A tryptophan on a target loop, with a tyrosine beside it, forms the aromatic landmark of this site on a bacterial NUDIX hydrolase. The binder is a three-helix miniprotein of 66 residues. Every structure and every effect on binding described here comes from computation, not experiment.

Target sequence: MTKKSAGLLMYRTQNHRLEVLLVHSGGPYWANRRWQAWTIPKGEIFPGEDTFEAAKREFFEETGQTPVGDFRPLQPVRQAGGKLVYAWAFEGNFNPAALRSNTFLLEWPPHSGVLKEFPEVDQAAWFELEEARKRIIKAQGQFLDQLVQVLDQVPLA

Starting binder: DPEEEIDSILFEFFEDDPALQSYLPVLPKEALEMYKKDPSPESFEKIREYLQKEKKKLEEERKKKQ

A model of the two together, with the target as the first chain:
């Protein structure tokens, strides 16, 4: 069965450079993984939940910040395992030091019988696009491509 | 790089169920090779089912030792 997630791509301009907010997955196996280990803030869509509302809920759960602003839908991205990720882009700012996260229990060390608590996301950071492309899960690079296209298009209004 | 591609796929898998990270060392290379040959949602779900079964098996073994 295909899993579905929803998330938000928060962007900002700092010193004339476009940056995006990514979060790093928690747990001891990923703690030192630097490349293709970051994702937009996202999570599972609950049964009956509106996809956009899920994206906003997950962003709040991971950052503690209610997302506000003008949201632009992106085309969904299919990840390697078949998961479909819906996303919206919006302009905003966030202090990565304010990251908060739900936790999960993991047996650590392996086969020890000892359960330890880990954050689901353990770091947030702003990345310029070139660095973001190296950090983000490979399939989600499509969100970065779409963001550039959306921002390059100036409406005649 | 195929090794980095496999690691990226595993990362996405455990992103959905991070508690299964404890069972990554018990995943047989055979199962990874099957997924590598047919990277599909069906193959991905077989790996998930395998890890869930291994989790239950090890948890039951741990209870018997207590």
């Amino acid at each position: 069965m295909t899993k579905k997630s929803a998330g938000l791509l928060m962007y900002r301009t700092q010193n004339h450079r476009l940056e995006v907010l990514l979060v790093h997955s928690g747990g001891p196996y990923w703690a030192n993984r630097r490349w293709q280990a970051w994702t937009i803030p996202k999570g599972e869509i609950f049964p009956g939940e509106d996809t956009f509302e899920a994206a906003k809920r997950e962003f709040f759960e991971e950052t503690g910040q209610t997302p506000v602003g003008d949201f632009r839908p992106l085309q969904p991205v299919r990840q390697a395992g078949g998961k479909l990720v819906y996303a919206w882009a919006f302009e905003g700012n966030f202090n990565p030091a304010a990251l908060r996260s739900n936790t999960f229990l993991l047996e650590w060390p392996p086969h020890s019988g000892v359960l330890k608590e880990f954050p689901e996301v353990d770091q947030a950071a702003w990345f310029e696009l070139e660095e973001a492309r190296k950090r983000i899960i490979k399939a989600q690079g499509q969100f970065l491509d779409q963001l550039v296209q959306v921002l390059d298009q100036v409406p005649l209004a | 790089d195929p090794e980095e591609e496999i690691d990226s796929i595993l990362f996405e898998f455990f992103e959905d169920d991070p508690a299964l990270q404890s069972y990554l060392p018990v995943l047989p290379k055979e199962a990874l090779e099957m997924y590598k040959k047919d990277p599909s949602p069906e193959s991905f779900e077989k790996i998930r089912e395998y890890l869930q079964k291994e989790k239950k098996k090890l948890e039951e073994e741990r209870k018997k030792k207590q």

That tryptophan is W30, and binder residues F11 and Q21 both lie against it. The binder's first helix also reaches the target's A80, I137, K42 and K83, while its second rests on the target's Y29 and L106. Each variant is made from, and compared with, the best design so far, called the template. Mutations are always in the binder.

## Variant 1: E12Q, R62K

In helix 1, E12 hydrogen-bonds to the backbone of target A80 and rests against A80 and I137. In helix 3, R62 forms a salt bridge with target E107. The pair of mutations is predicted to be neutral, and the template stays. The variant cannot be placed reliably, so its contacts are unknown.

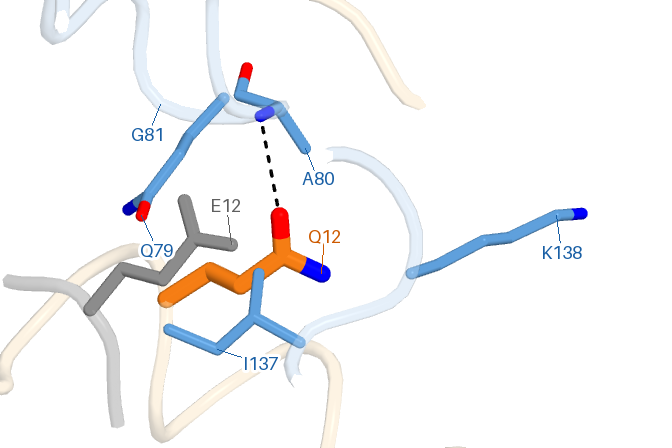
E12Q near target Q79, A80 and I137, with the old side chain gray, the new one orange and target residues blue. In every panel, a dashed line is a polar contact in that particular model; some don't hold up in repeat predictions, and the text doesn't count them.

## Variant 2: E12K, P18S, L58I

E12, beside target A80, reverses its charge. The loop residue P18 lies on target F104, and L58 in helix 3 grazes target H111. This variant is a poorer predicted binder. Its placement is uncertain, so no single mutation can be blamed.

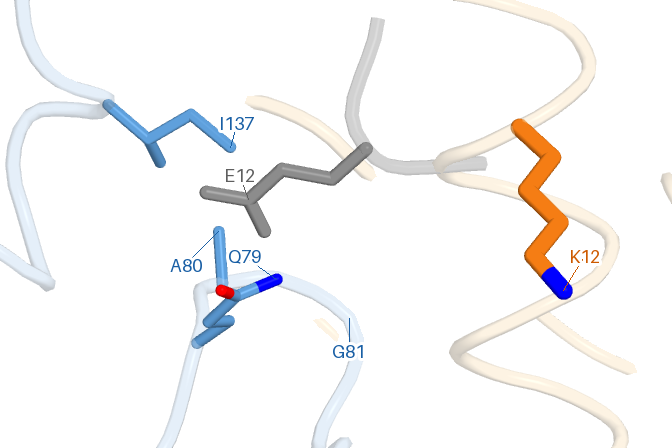
E12K overlaid on the template's pose, near target A80 and I137.

## Variant 3: D17T

D17 sits in the loop after helix 1 and has no lasting contact with the target. Threonine here is predicted to be strongly beneficial, and this variant becomes the template.

T17 only brushes target K3, but the binder shifts. Its D7 gains contacts with target Y29 and Q36, and its F13 with A80, while its Q21, S22 and F44 each lose a contact. The benefit is probably indirect: a loop residue can influence how the neighboring helices meet the target.

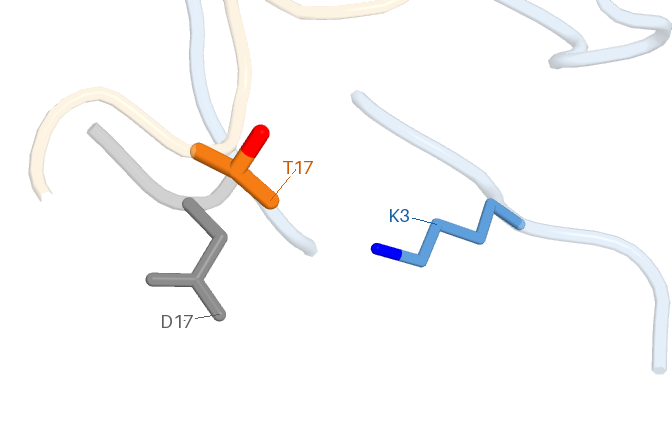
D17T beside target K3.

## Variant 4: E15G, A19Q, V26E

E15 in helix 1 forms salt bridges with target K42 and K83 and a hydrogen bond with Q79. The loop residue A19 skims target F104, L105 and L106, and V26 in helix 2 has no steady partner. The combination is predicted to be neutral and is not kept. Glycine gives up the salt bridges, but binder D16 picks up target K42, which may compensate.

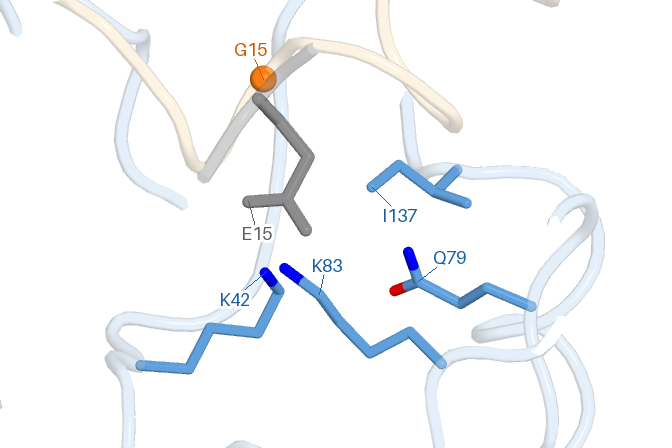
E15G among target K42, Q79, K83 and I137.

## Variant 5: S22W, R48H

S22 in helix 2 hydrogen-bonds to the backbone of target E107 and touches P110, while R48 in helix 3 makes no stable contact. The variant is expected to be a weaker binder. W22 spreads over target L106, W108, P110 and H111, and H48 grazes A80 and G81. The added bulk may not repay the lost hydrogen bond, though either mutation could be responsible.

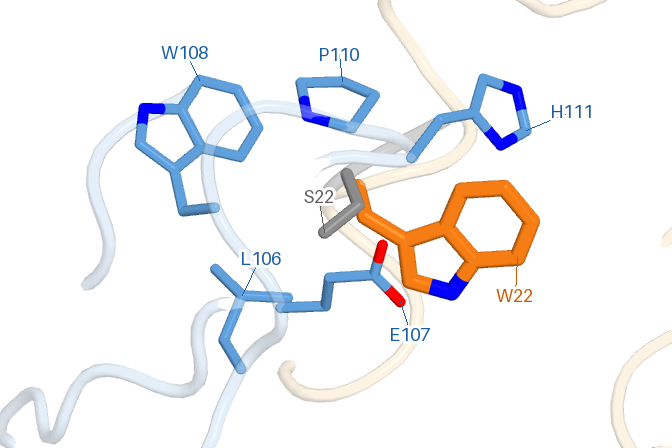
S22W with target L106, E107, W108, P110 and H111.

## Variant 6: F11I, E15N

F11 in helix 1 nestles among target S25, W30, A37 and I137, and E15 pairs with target K42 and K83. Changing both is predicted to be deleterious. In a shifted pose, I11 keeps much of the packing, while N15 touches target W30 and hydrogen-bonds to K42. The loss of the ring, the charge or both may explain the decline.

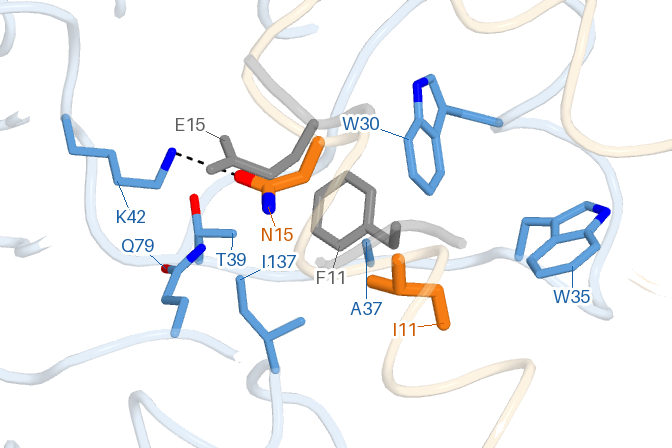
F11I and E15N near target W30, A37, K42 and I137.

## Variant 7: F11L, E15A, R62Y

F11, against target W30, and E15, by the target's lysines, change again, along with R62, which has no steady contact in this template. The result is a much poorer predicted binder. L11 still reaches target W30, A37 and I137, but A15 makes only glancing contacts. Leucine probably fills the pocket less well than a flat ring, and alanine cannot pair with lysine.

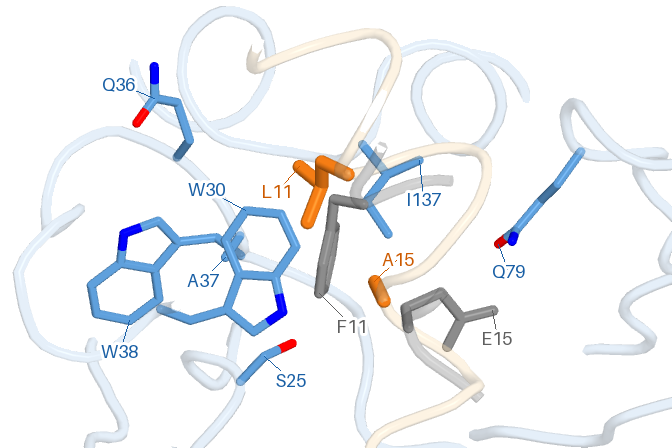
F11L and E15A near target S25, W30, A37 and I137.

## Variant 8: S8A, E59V

S8 in helix 1 lightly touches target Q36, and E59 in helix 3 forms a salt bridge with target K3. This variant is a better predicted binder, and both mutations enter the template.

A8 settles against target Q36, and binder E4, D7 and F11 gain packing on target W35, R33 and W38, respectively. V59 loses the salt bridge, and some contacts with target Y29 and W30 also go. Alanine favors helices and may seat helix 1 more closely, but its effect is not isolated.

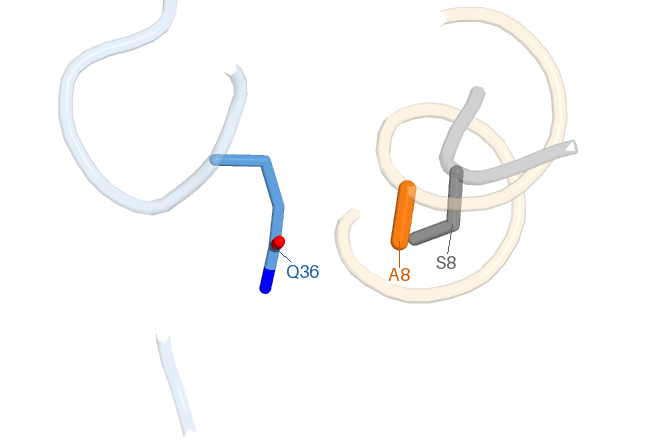
S8A beside target Q36.

## Variant 9: E15S, S22N, K65A

E15 engages target K42, K83, Q79 and I137. S22 bonds to the backbone of target E107 and touches W108 and P110, while K65 in helix 3 has no regular partner. Together the mutations are predicted to be deleterious. N22 keeps the serine's contacts and adds target L106, whereas S15 merely grazes S25. The lost salt bridges and reduced helix 1 packing are the likelier cause.

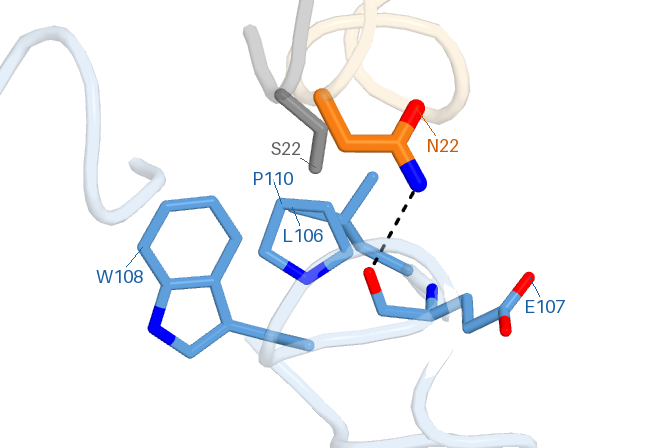
S22N with target L106, E107, W108 and P110.

## Variant 10: E15S, S22N, Y50F

The same mutations at E15, by the target's lysines, and S22, by target E107, now accompany one at Y50, a helix 3 residue without steady target contact. A much weaker binder is expected. S15 again lacks the salt bridges, and N22 packs only against target L106. Removing the tyrosine hydroxyl might affect the binder's own fold, but the contacts do not establish this.

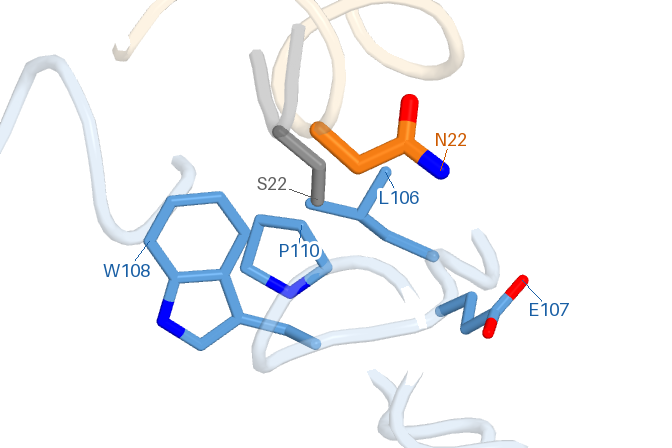
S22N beside the target stretch from L106 to P110.

## Variant 11: F11D, L20W, L24Q

F11 is surrounded by target S25, W30, A37, W38, T39 and I137. The loop residue L20 skims target L106, and L24 in helix 2 leans on Y29. This set is predicted to be strongly deleterious. The binder shifts, and D11 engages target Y29, W30 and R33, while W20 and Q24 keep the old partners. A charged group is probably ill suited to the largely nonpolar pocket that held the ring.

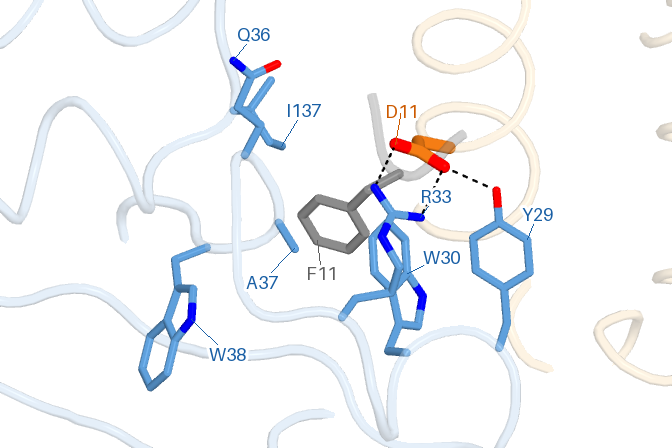
F11D among target Y29, W30, R33, A37 and I137.

## Variant 12: E15S

E15, the partner of target K42, K83 and Q79, now changes alone. The variant is a poorer predicted binder. S15 only brushes target S25 and W30, the pose moves, and binder E4 and D7 lose packing. In this template, glutamate's reach and charge appear to help hold helix 1 in place.

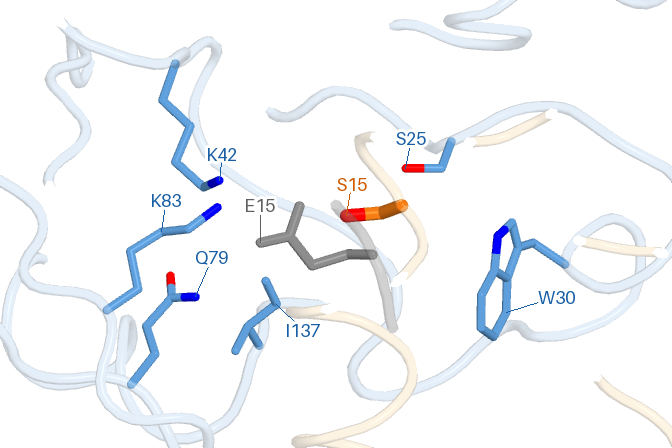
E15S near target K42, Q79 and K83.

## Variant 13: F11Q, F13V, S22K

F11 occupies the pocket by target W30, F13 in helix 1 covers target A80 and G81, and S22 bonds to the backbone of target E107. The variant is expected to be a far weaker binder. No dependable pose emerges to explain why, although the result fits the earlier replacements of F11.

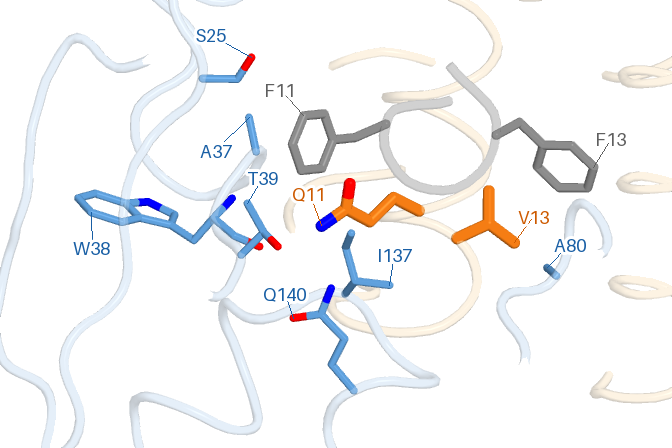
F11Q and F13V overlaid on the template's pose, near target A37, W38, A80 and I137.

## Variant 14: L20M, L24E, R48E

L24 rests on target Y29, while L20 and R48 just reach target L106 and A80, respectively. The three mutations make a much poorer predicted binder. M20 now meets target Y29, but neither glutamate finds a steady partner, and binder Q21 loses its hold on target G26 and G27. A charge at position 24 may unsettle helix 2 beside the aromatic loop, though the other mutations could contribute.

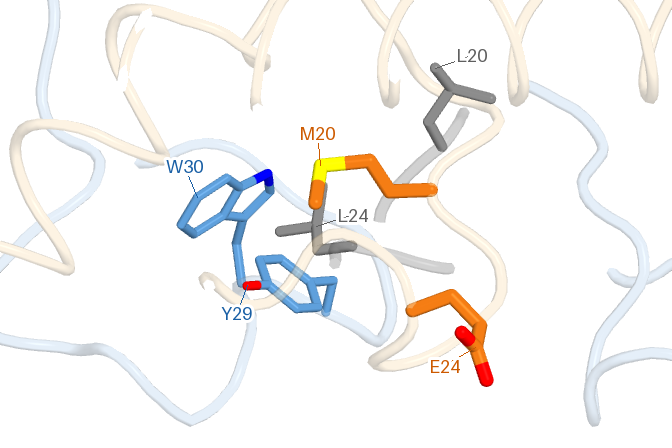
L24E and L20M near target Y29 and W30, with the old binder overlaid on the new pose.

## Variant 15: E15S, E42A

E15 bridges target K42 and K83, whereas binder E42 in helix 3 makes no lasting target contact. The pair is predicted to be strongly deleterious. As with E15S alone, the salt bridges and some helix 1 packing disappear. A42 has no steady partner either, so the contacts do not explain the larger drop.

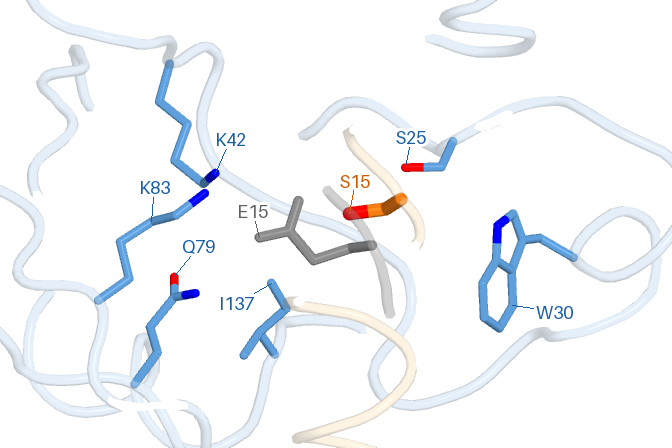
E15S among target S25, W30, K42 and K83.

## Variant 16: E15S, S22N, P28H

E15 pairs with the target's lysines, S22 bonds to target E107, and P28 in helix 2 has no stable target contact. The combination is predicted to be beneficial, and all three mutations join the template.

H28 hydrogen-bonds to target Y29 and S15 to target K42, while N22 lies against L106, W108 and P110. Binder D7 also regains target Y29, and binder L24 regains W30. Since E15S and S22N fare poorly with other companions, P28H plausibly makes the difference, through its new bond or by removing a proline from a helix. It is not tested alone.

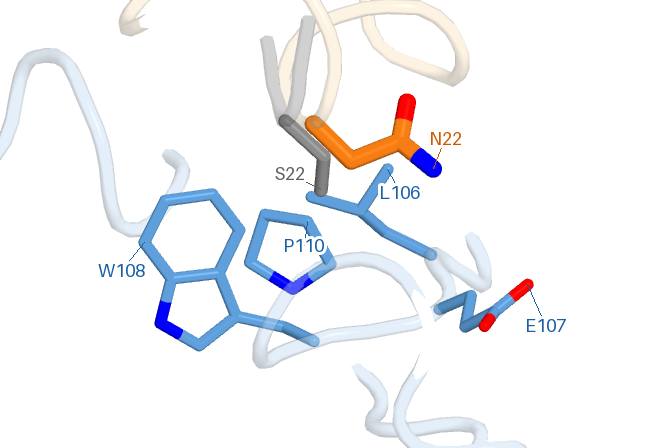
S22N near target L106, E107, W108 and P110.

## Variant 17: Q21R

Q21 in helix 2 hydrogen-bonds to the target backbone at G26 and Y29 and fits against G27, Y29, W30 and L106. Arginine is expected to give a weaker binder. R21 keeps target G26 and L106 and reaches F104, but leaves Y29 and W30. The longer side chain seems to fit this loop less well than the neutral amide.

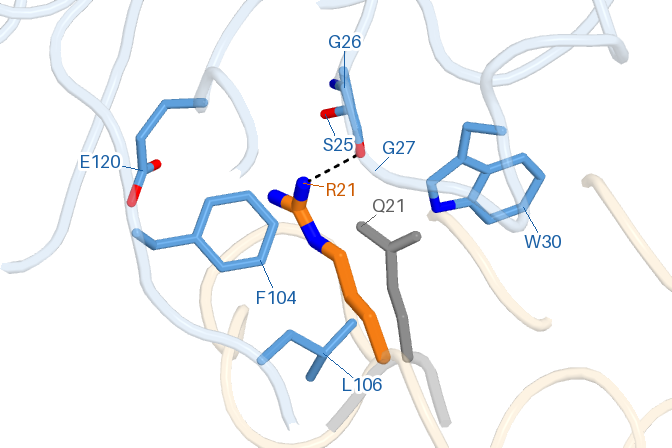
Q21R among target G26, G27, W30, F104 and L106.

## Variant 18: F13L

F13 lies across target A80 and G81. Leucine is predicted to be neutral, and the template keeps phenylalanine. L13 still touches target A80, suggesting that a smaller hydrophobic side chain suffices here.

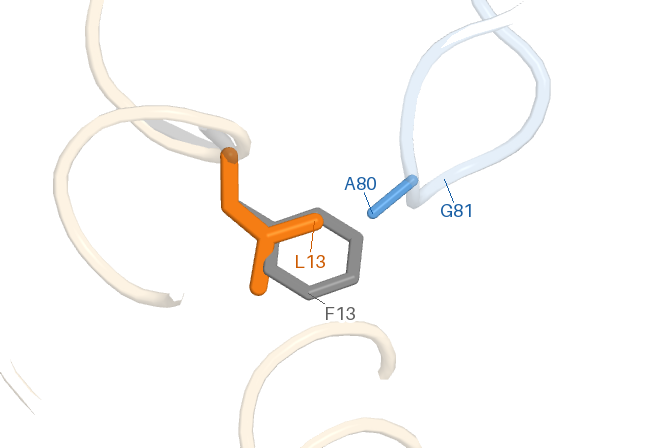
F13L beside target A80 and G81.

## Variant 19: D1S, Q52N, E60A

Q52 in helix 3 hydrogen-bonds to the backbone of target G81. Neither the N-terminal D1 nor E60 in helix 3 has a steady partner. Predicted binding is essentially unchanged, and the template stands. The shorter N52 only grazes target G81, and binder H28 loses its bond to target Y29, so neither bond appears indispensable.

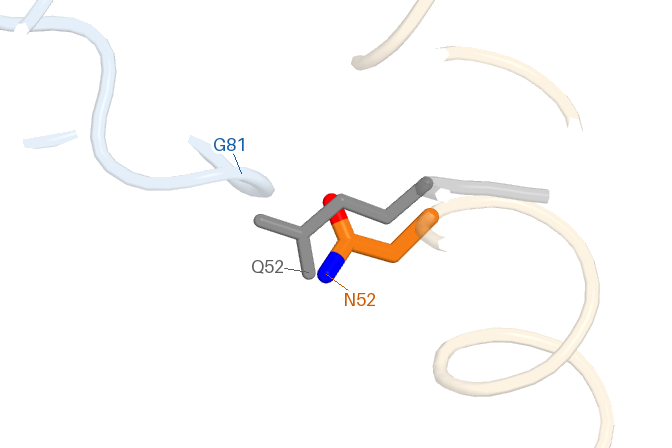
Q52N beside target G81.

## The resulting design

The best design is variant 16, which carries S8A, E15S, D17T, S22N, P28H and E59V. It is a far better predicted binder than the starting design, and its interface is modelled with confidence.

Final binder: DPEEEIDAILFEFFSDTPALQNYLPVLHKEALEMYKKDPSPESFEKIREYLQKEKKKLVEERKKKQ

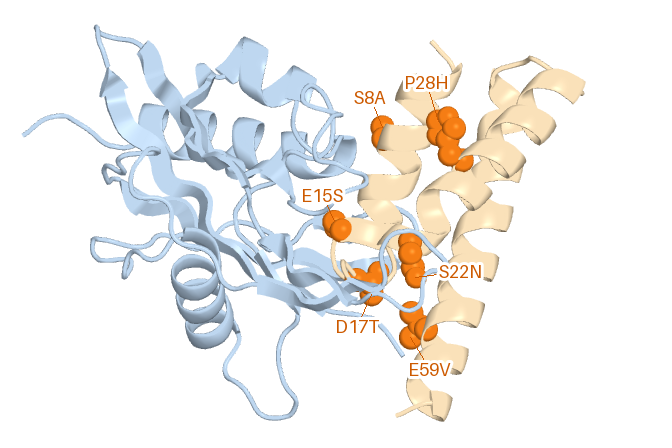
The final complex, with the target pale blue, the binder pale orange and side chains that differ from the start as orange spheres.

## What the target asks of a binder

The predictions favor phenylalanine at binder position 11, in the pocket lined by target W30, A37, W38 and I137. Every variant replacing it fares worse, though each carries other mutations too. Around target Y29 and W30, the favored design places glutamine at 21, leucine at 24 and hydrogen-bonding groups at 7 and 28. Position 13 accepts phenylalanine or leucine against target A80.

Position 15 faces the target's lysines, and the predictions favor glutamate there unless other changes compensate. The variants that lose it without penalty both keep a polar contact to target K42, although that contact alone is no guarantee. Threonine is strongly preferred to aspartate at loop position 17, despite hardly touching the target.

The predictions argue against arginine at 21 and, less directly, against smaller or polar residues at 11, long or bulky ones at 22, and polar or charged ones at 24.